A binder for this site has to cover hydrophobic patches while accommodating the charges around them. The target, a PX domain-containing protein from Coccinellidae, presents strands with exposed nonpolar side chains, a loop carrying both acidic and basic residues, and a helix where glutamate sits beside greasy surface. The starting binder has 65 residues and meets it with two helices. All structures and changes in binding here come from computation, not measurement.

Target sequence: MTQISGGEKKNLVFEIISARIQEEVNERKYVIYNLQVRHLSGNDDLRPSLIERRYSQFLNLYNSLKIEYPELLVSIDFPKKVLLGNFDNDLISTRSIGFETLLKHIAANSLLRNSKSLVIFLQEPEVTQAKELMAKNLHGQFPY

Starting binder: MKKELTEQQKRRIRALADLAKFYYQVKGVFYQDRLKNGASPESERNINRYYRRYLEVLEEIKKIQ

The predicted pose of the binder on its target:
């Protein structure tokens, strides 16, 4: 009766693999967290992806999930905003742990991992556009 | 000294190599867009974004090897 246990297996794994300080000309610096997203089946990792997200994007995900499923988020202690020390290695590390905790909680719950909030958080519309162009327009120049 | 790799590690490296190739292709799409439609802040950001992701995936492969 493996189908019953198989129906509750996680298909989604998140990992924050690194972080960096992003400097913009004439703008405030901010931290970019490199998030690896892996889709697992009964086989191996089928297609990983690597996306860049910053604190405010994780905060938006957290707040949106609190609106969508408030009872499912009560146990999550999300990293607080700070005015100073944003680039301290200890804060970056603590925030990485907090973001990863949130993402693992999301992956463990079918309502959260299928939520509109997570779908929006993971969206990369420019990648979708590029895939369509590769299939239609650039394929003739460089068949892949 | 060559590192011995498990079968799981080999499969992960292959998946990461495919991802690196994909991000380089995505960068190429935005590069072609720049050639066709001229440079813009958006096209420059996407070229740089996906080239950086390509490099980040290569670093992930190095961590396994």
């Amino acid at each position: 009766m493996t189908q019953i246990s198989g129906g509750e297996k996680k298909n989604l794994v998140f990992e924050i693999i690194s972080a960096r300080i992003q400097e913009e000309v004439n703008e405030r610096k901010y931290v970019i967290y490199n998030l690896q997203v892996r889709h697992l089946s009964g086989n191996d990792d089928l297609r990983p992806s690597l996306i860049e997200r910053r604190y405010s994007q994780f905060l938006n995900l957290y707040n949106s999930l609190k609106i969508e499923y408030p009872e499912l988020l009560v146990s999550i202690d999300f990293p607080k905003k700070v005015l100073l020390g944003n680039f301290d290695n200890d804060l970056i590390s603590t925030r990485s742990i907090g973001f990863e905790t949130l993402l693992k909680h999301i992956a463990a719950n079918s309502l959260l991992r299928n939520s509109k909030s997570l779908v929006i958080f993971l969206q990369e519309p420019e990648v979708t556009q590029a895939k369509e162009l590769m299939a239609k327009n650039l394929h003739g120049q460089f068949p892949y | 000294m060559k590192k011995e790799l498990t079968e799981q590690q080999k499969r992960r490296i292959r998946a990461l190599a495919d991802l690196a190739k994909f991000y380089y292709q995505v960068k190429g799409v935005f590069y072609q867009d720049r050639l066709k439609n001229g440079a813009s802040p958006e096209s420059e950001r996407n070229i740089n974004r996906y080239y950086r992701r390509y490099l980040e995936v290569l670093e992930e492969i190095k961590k396994i090897q």

## Candidate 1

The binder receives p.Arg12Lys, p.Phe22Gln and p.Gln32Arg, all in helix 1. Arg12 hydrogen-bonds to target Gln36, pairs with Asp45 and lies against the like-charged Arg38. Phe22 covers target Val127, Lys131 and Met134, while Gln32 has no lasting partner. As long as these mutations are included, the binder is predicted to fall far below the starting design, which remains the working design. No reliable binding geometry emerges. Losing aromatic cover and shortening the basic side chain could both contribute.

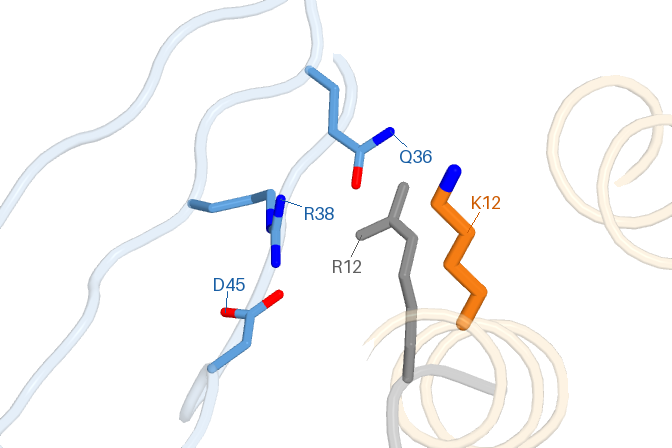
The p.Arg12Lys variant overlaid on the earlier pose near target Gln36, Arg38 and Asp45, with the old side chain gray, the new one orange and target residues blue. Each close-up shows one of several predicted models, with close polar atoms joined by dashes; some don't hold up in repeat predictions, and the text doesn't count them.

## Candidate 2

Here p.Arg12Lys joins p.Ala15Ser and p.Val57Ser. Besides the Arg12 network, this affects Ala15, against target Pro48, and helix 2's Val57, against target Leu50. The set appears to impair predicted binding severely, and the binder's placement becomes uncertain. Serine may suit these nonpolar neighbors poorly, but its effect cannot be separated from the lysine's.

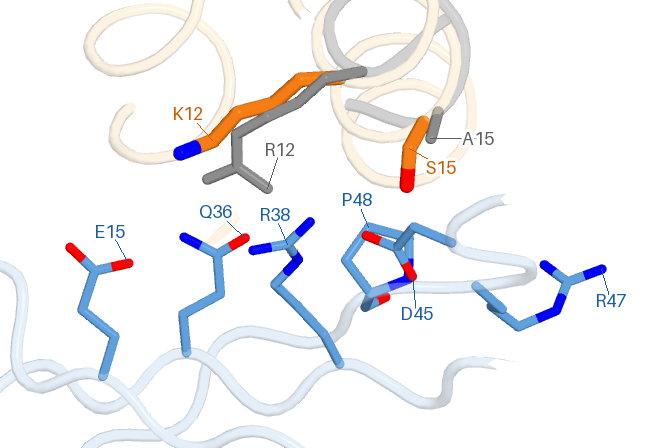
p.Arg12Lys and p.Ala15Ser on the earlier pose, near target Gln36, Arg38, Asp45 and Pro48.

## Candidate 3

The mutations are p.Arg11His and p.Arg52Glu. Binder Arg11 forms a salt bridge with target Asp44, and Arg52 rests against target Arg20 despite their shared charge. It seems from the model that this variant binds far less strongly than the working design. It has no dependable pose, so any charge relief near Arg20 is evidently insufficient.

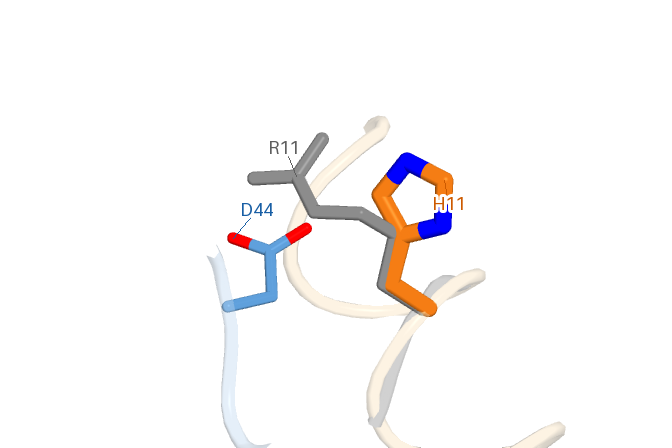
p.Arg11His on the earlier pose, beside target Asp44.

## Candidate 4

This candidate combines p.Arg12Gly, p.Tyr50Met and p.Arg53Leu. Alongside Arg12, it replaces Tyr50, which hydrogen-bonds to target Glu126 and touches Val127, and Arg53, which engages target Glu124 and the Leu50 backbone. Model output: greatly impaired binding. The complex is poorly defined, plausibly because none of the replacement side chains can supply the original hydrogen bonds.

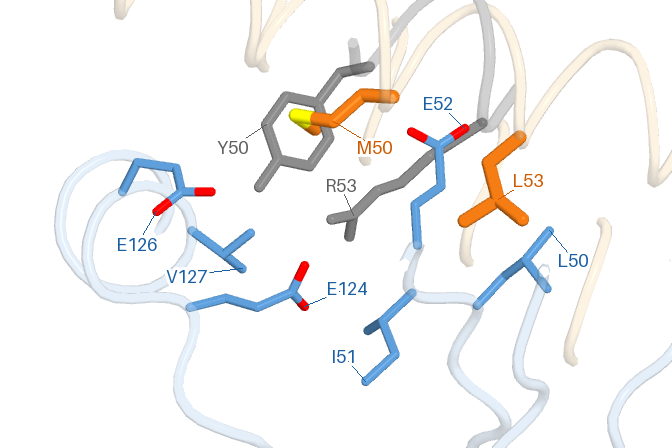
p.Arg53Leu and p.Tyr50Met on the earlier pose, near target Leu50, Glu124, Glu126 and Val127.

## Candidate 5

Next come p.Arg49Phe and p.Tyr50Phe. Both original residues engage target Glu126, the arginine by a salt bridge and the tyrosine through its hydroxyl. With this pair, the binder likely ranks far below the working design. The model cannot place it reliably, perhaps because phenylalanines offer the carboxylate no polar partner.

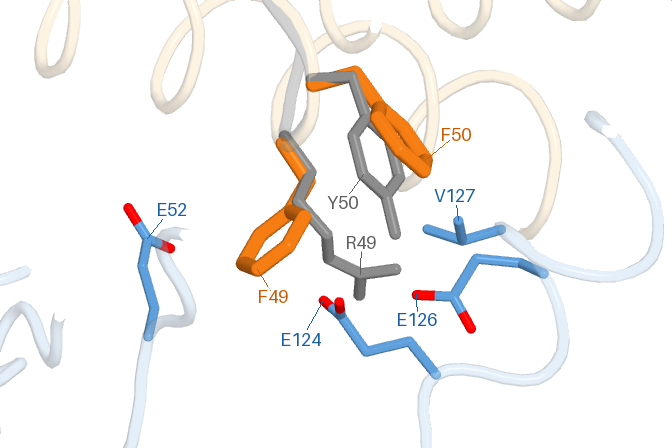
p.Tyr50Phe and p.Arg49Phe on the earlier pose, near target Glu124, Glu126 and Val127.

## Candidate 6

Alone, p.Arg49Glu reverses the charge of the binder residue paired with target Glu126. Swap it in and the binder ends up weaker in the prediction. It adopts a different pose, with Glu49 making no persistent contact. Repulsion between carboxylates is a reasonable explanation.

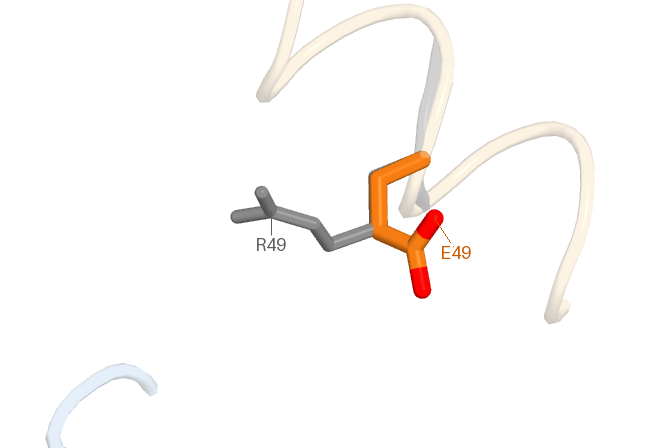
p.Arg49Glu, with the old binder laid onto the new pose and no target residue near enough to draw.

## Candidate 7

The pair p.Gln32Ser and p.Tyr50Lys changes the binder's unengaged glutamine and its ring against target Glu126 and Val127. As long as both are included, the binder is expected to underperform the working design badly. No trustworthy pose is found. Lysine complements the acid's charge but probably replaces the ring's broad surface poorly, though it is not tested alone.

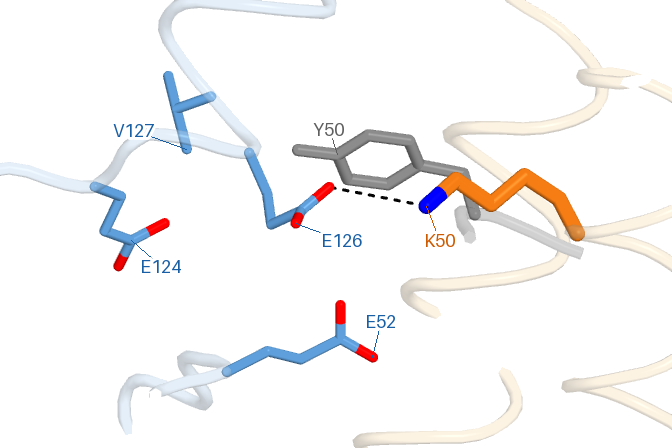
p.Tyr50Lys near target Glu52, Glu124, Glu126 and Val127.

## Candidate 8

Now p.Arg49Met accompanies p.Arg52Glu, replacing the binder arginines that face target Glu126 and Arg20, respectively. The pair appears to weaken modelled binding sharply and leaves the docking unresolved. Methionine cannot form a salt bridge, but Glu52 on the binder may also be responsible.

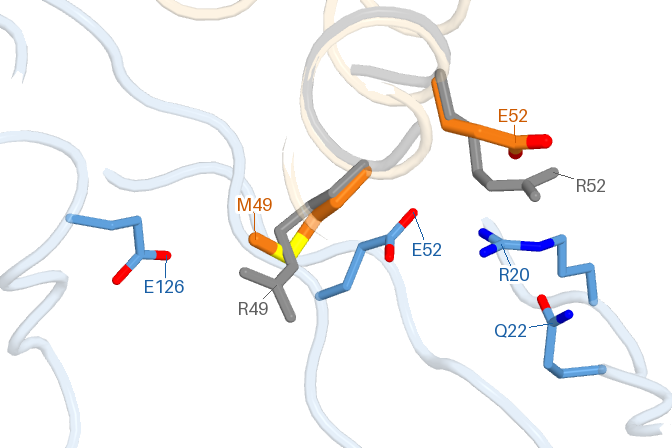
p.Arg52Glu and p.Arg49Met on the earlier pose, near target Arg20, Gln22, Glu52 and Glu126.

## Candidate 9

The single mutation p.Tyr50Trp enlarges the binder's ring against target Glu126 and Val127. It seems that this variant binds far more strongly than the working design in the model, and it becomes the new working design.

Trp50 keeps both neighbors and reaches target Ala130, while binder Phe30 gains target Leu133. The hydrogen bond from position 50 disappears in this pose, as do the Arg49 salt bridge and Arg53's bond to the target backbone. Broader coverage of the target helix probably outweighs these losses, consistent with the poor showing of candidates carrying smaller residues here.

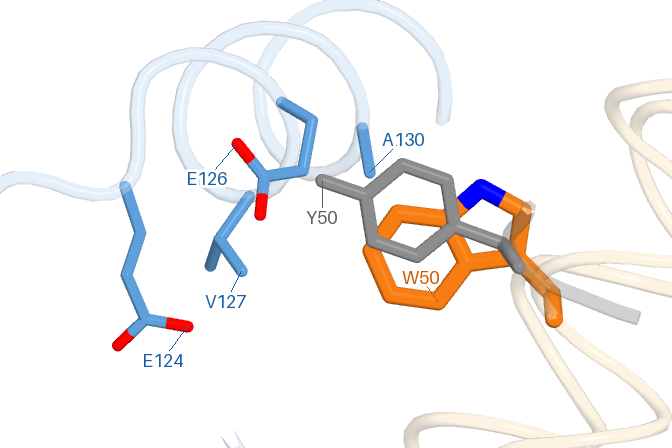
p.Tyr50Trp near target Glu124, Glu126, Val127 and Ala130.

## Candidate 10

On this background, p.Arg12Met replaces the binder residue that hydrogen-bonds to target Gln36 and lies along Arg38. Model output: severely impaired binding, with no settled pose. This isolated change suggests that a long side chain is not enough and that the guanidinium group matters, even beside another arginine.

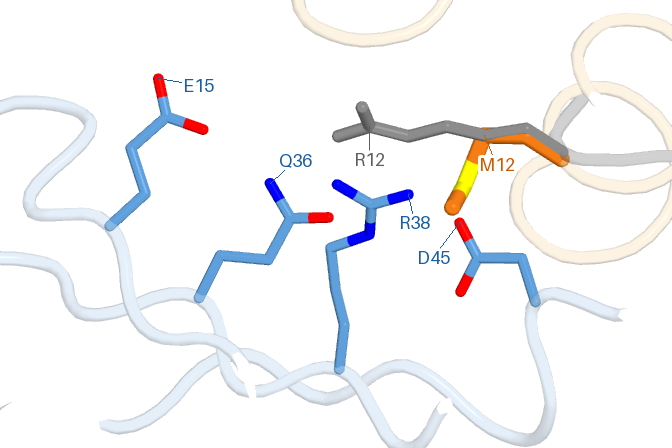
p.Arg12Met on the earlier pose, near target Glu15, Gln36, Arg38 and Asp45.

## Candidate 11

Helix 1 takes p.Arg12Glu, p.Leu16Thr and p.Tyr23Trp. Arg12 meets target Gln36 and Arg38, Leu16 touches Pro48, and Tyr23 lies on target Leu50 and hydrogen-bonds to its backbone. With these mutations, the binder likely ranks far below the working design. Its position is indeterminate. Losing Arg12 might suffice, so little can be said about the other two.

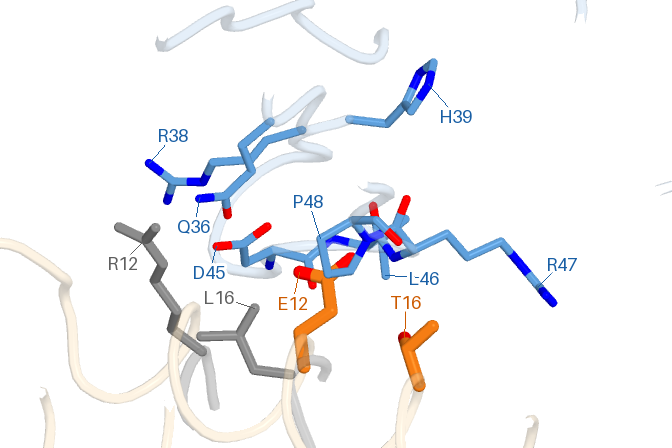
p.Arg12Glu and p.Leu16Thr on the earlier pose, near target Gln36, Arg38, Asp45 and Pro48.

## Candidate 12

The mutation p.Tyr51His changes a helix 2 residue with no regular target partner. Swap it in and the binder is predicted to bind much like the working design. His51 is equally unengaged, which probably explains the tolerance. Tyr51 is retained.

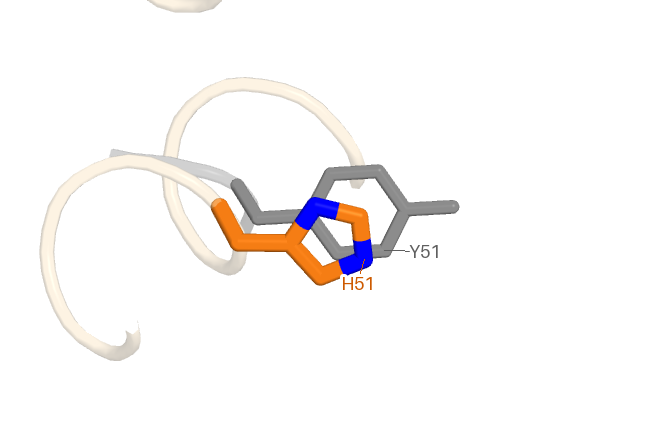
p.Tyr51His, with no target residue near enough to draw.

## Candidate 13

Helix 2 receives p.Asn46Leu and p.Glu60Gln. Asn46 makes no consistent contact, whereas Glu60 touches target Ile17, hydrogen-bonds to Gln36 and sits near the like-charged Glu15. As long as both are included, the binder is predicted to outbind the working design, so both are carried forward.

The pose shifts. Binder Leu46 lies against target Glu126, and Gln60 keeps Ile17 while shedding both the hydrogen bond and the charge conflict. Binder Val29 gains target Ala130 and Met134, although Phe22 leaves Lys131. Added surface and reduced repulsion could each help, and neither is isolated.

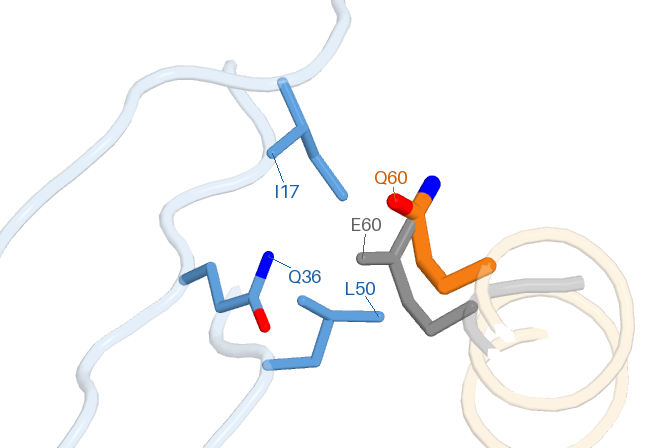
p.Glu60Gln near target Ile17, Gln36 and Leu50.

## Candidate 14

With p.Val57Ile, a binder side chain that only grazes target Leu50 grows by one carbon. This appears to impair computed binding greatly. Ile57 does sit more fully against Leu50, and binder Glu56 gains a hydrogen bond to target Ser18, while Phe30 loses target Glu126. These contacts do not explain so large a drop.

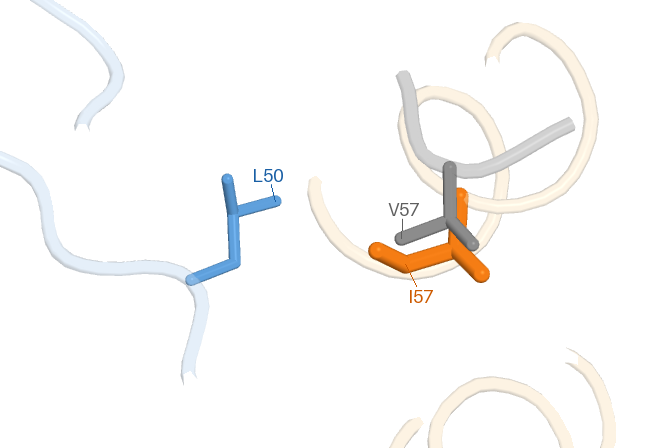
p.Val57Ile beside target Leu50.

## Candidate 15

The mutations are p.Arg12Thr and p.Leu19Gln. Binder Arg12 now lies along target Arg38, and Leu19 covers Arg47, Pro48 and Ser49. It seems that the variant binds far less strongly than the working design, by prediction.

In a shifted pose, Thr12 hydrogen-bonds to target Arg38, and Gln19 to Gln36 and the Pro48 backbone. Binder Val29, Phe30 and Asp33 each lose a contact on the target helix. The new polar bonds apparently fail to repay the lost packing.

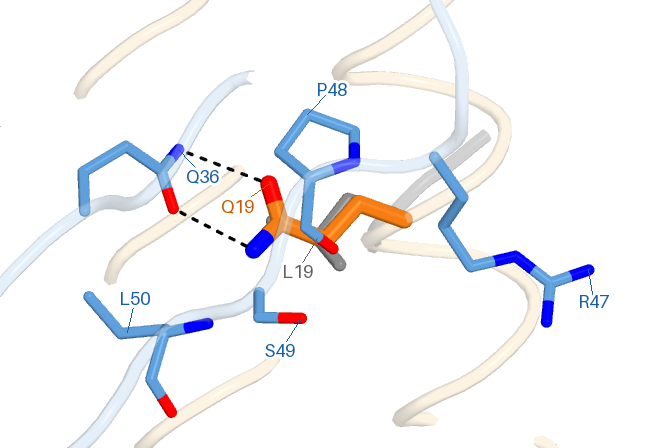
p.Leu19Gln near target Gln36, Arg47, Pro48, Ser49 and Leu50.

## Candidate 16

The mutation p.Asp33Arg reverses the charge of a helix 1 residue resting on target Leu133. Model output: impaired binding. Arg33 merely brushes target Gln129, binder Phe30 loses Gln129 and Leu133, and binder Leu46 loses Glu126. The longer side chain may unsettle neighboring packing.

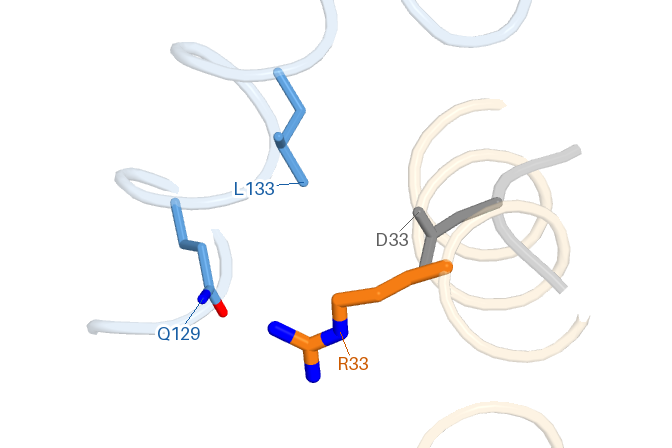
p.Asp33Arg near target Gln129 and Leu133.

## Candidate 17

This candidate carries p.Phe22Ile, p.Val57Ala and p.Gln60Glu. Binder Phe22 lies between target Arg47 and Val127, Val57 skims Leu50, and Gln60 touches Ile17. With this set, the binder likely ranks below the working design.

Ile22 makes only slight contact with target Tyr144, and Ala57 stays marginal at Leu50. Glu60 regains its bond to target Gln36, and Arg12 its bridge to Asp45. Losing the aromatic ring may outweigh those gains, but the mutations are not separated.

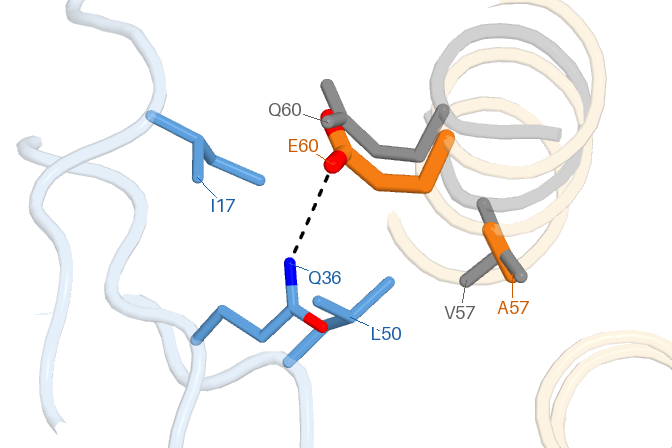
p.Gln60Glu and p.Val57Ala near target Ile17, Gln36 and Leu50.

## Candidate 18

Here p.Ala15Gln, p.Val26Ile and p.Leu46Lys come together. Binder Ala15 touches target Asp45, Val26 just reaches Ala130, and Leu46 lies against Glu126. Swap them in and the binder ends up stronger in the model, making this the working design.

Gln15 only skims the target loop at Leu46, Arg47 and Pro48. Ile26 settles against target Ala130, while Lys46 keeps Glu126 and hydrogen-bonds to Gln129. Binder Arg52 also gains a bond to target Gln22. Fuller packing and a positive charge beside the acid are plausible contributors, though no single mutation can take the credit.

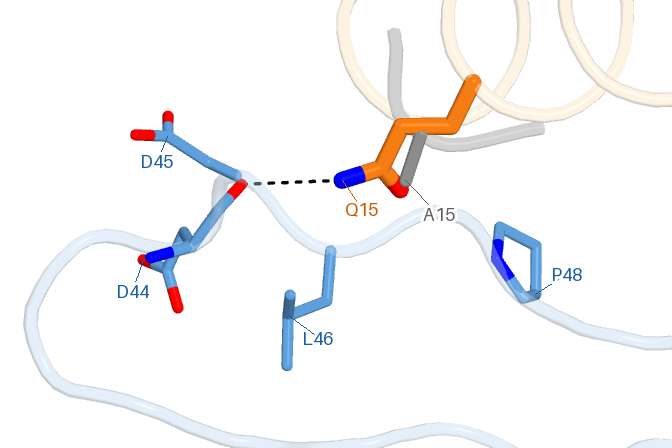
p.Ala15Gln near target Asp44, Asp45, Leu46 and Pro48.

## The resulting design and the target's preferences

Candidate 18 is the best design overall, with a confidently modelled interface and predicted binding far better than the start's. Its net changes are p.Ala15Gln, p.Val26Ile, p.Asn46Lys, p.Tyr50Trp and p.Glu60Gln.

Final binder: MKKELTEQQKRRIRQLADLAKFYYQIKGVFYQDRLKNGASPESERKINRWYRRYLEVLEQIKKIQ

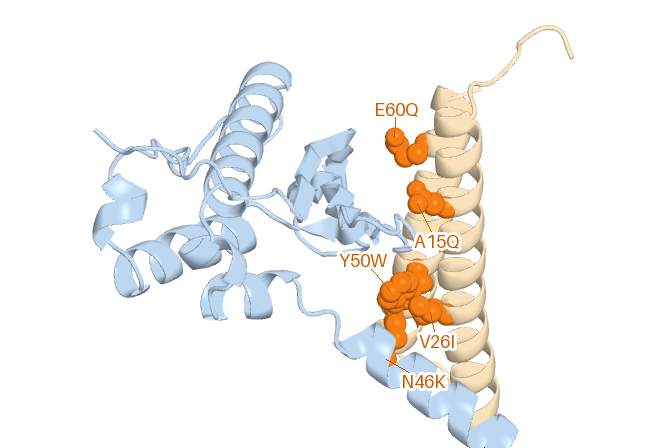
The whole final complex, with the target pale blue, the binder pale orange and side chains that differ from the start as orange spheres.

The predictions favor broad hydrophobic coverage of the target helix from Glu126 to Met134. Tryptophan at binder position 50 has the clearest support, and in the final model it both covers Val127 and hydrogen-bonds to Glu126. Binder Phe22, Ile26, Val29 and Phe30 extend that surface, with Asp33 at its edge. Around the target's Glu124 and Glu126, the preferred binder side chains are long and basic: Lys46, Arg49 and Arg53.

Along the target's loop and strands, the favored design has binder Leu19 over Pro48, Tyr23 and Arg53 bonded to the Leu50 backbone, Val57 beside Leu50 and neutral Gln60 against Ile17. Much of this evidence comes from combined mutations. Arginine is also favored at binder position 12, although it makes no steady contact in the final model.

The changes to avoid are replacing binder Arg12, placing an acid at 49, putting arginine at 33 and enlarging Val57 to isoleucine. Nor do the predictions reward removing every like-charge pairing: both candidates that replace binder Arg52, beside target Arg20, fare far worse, albeit with other mutations present.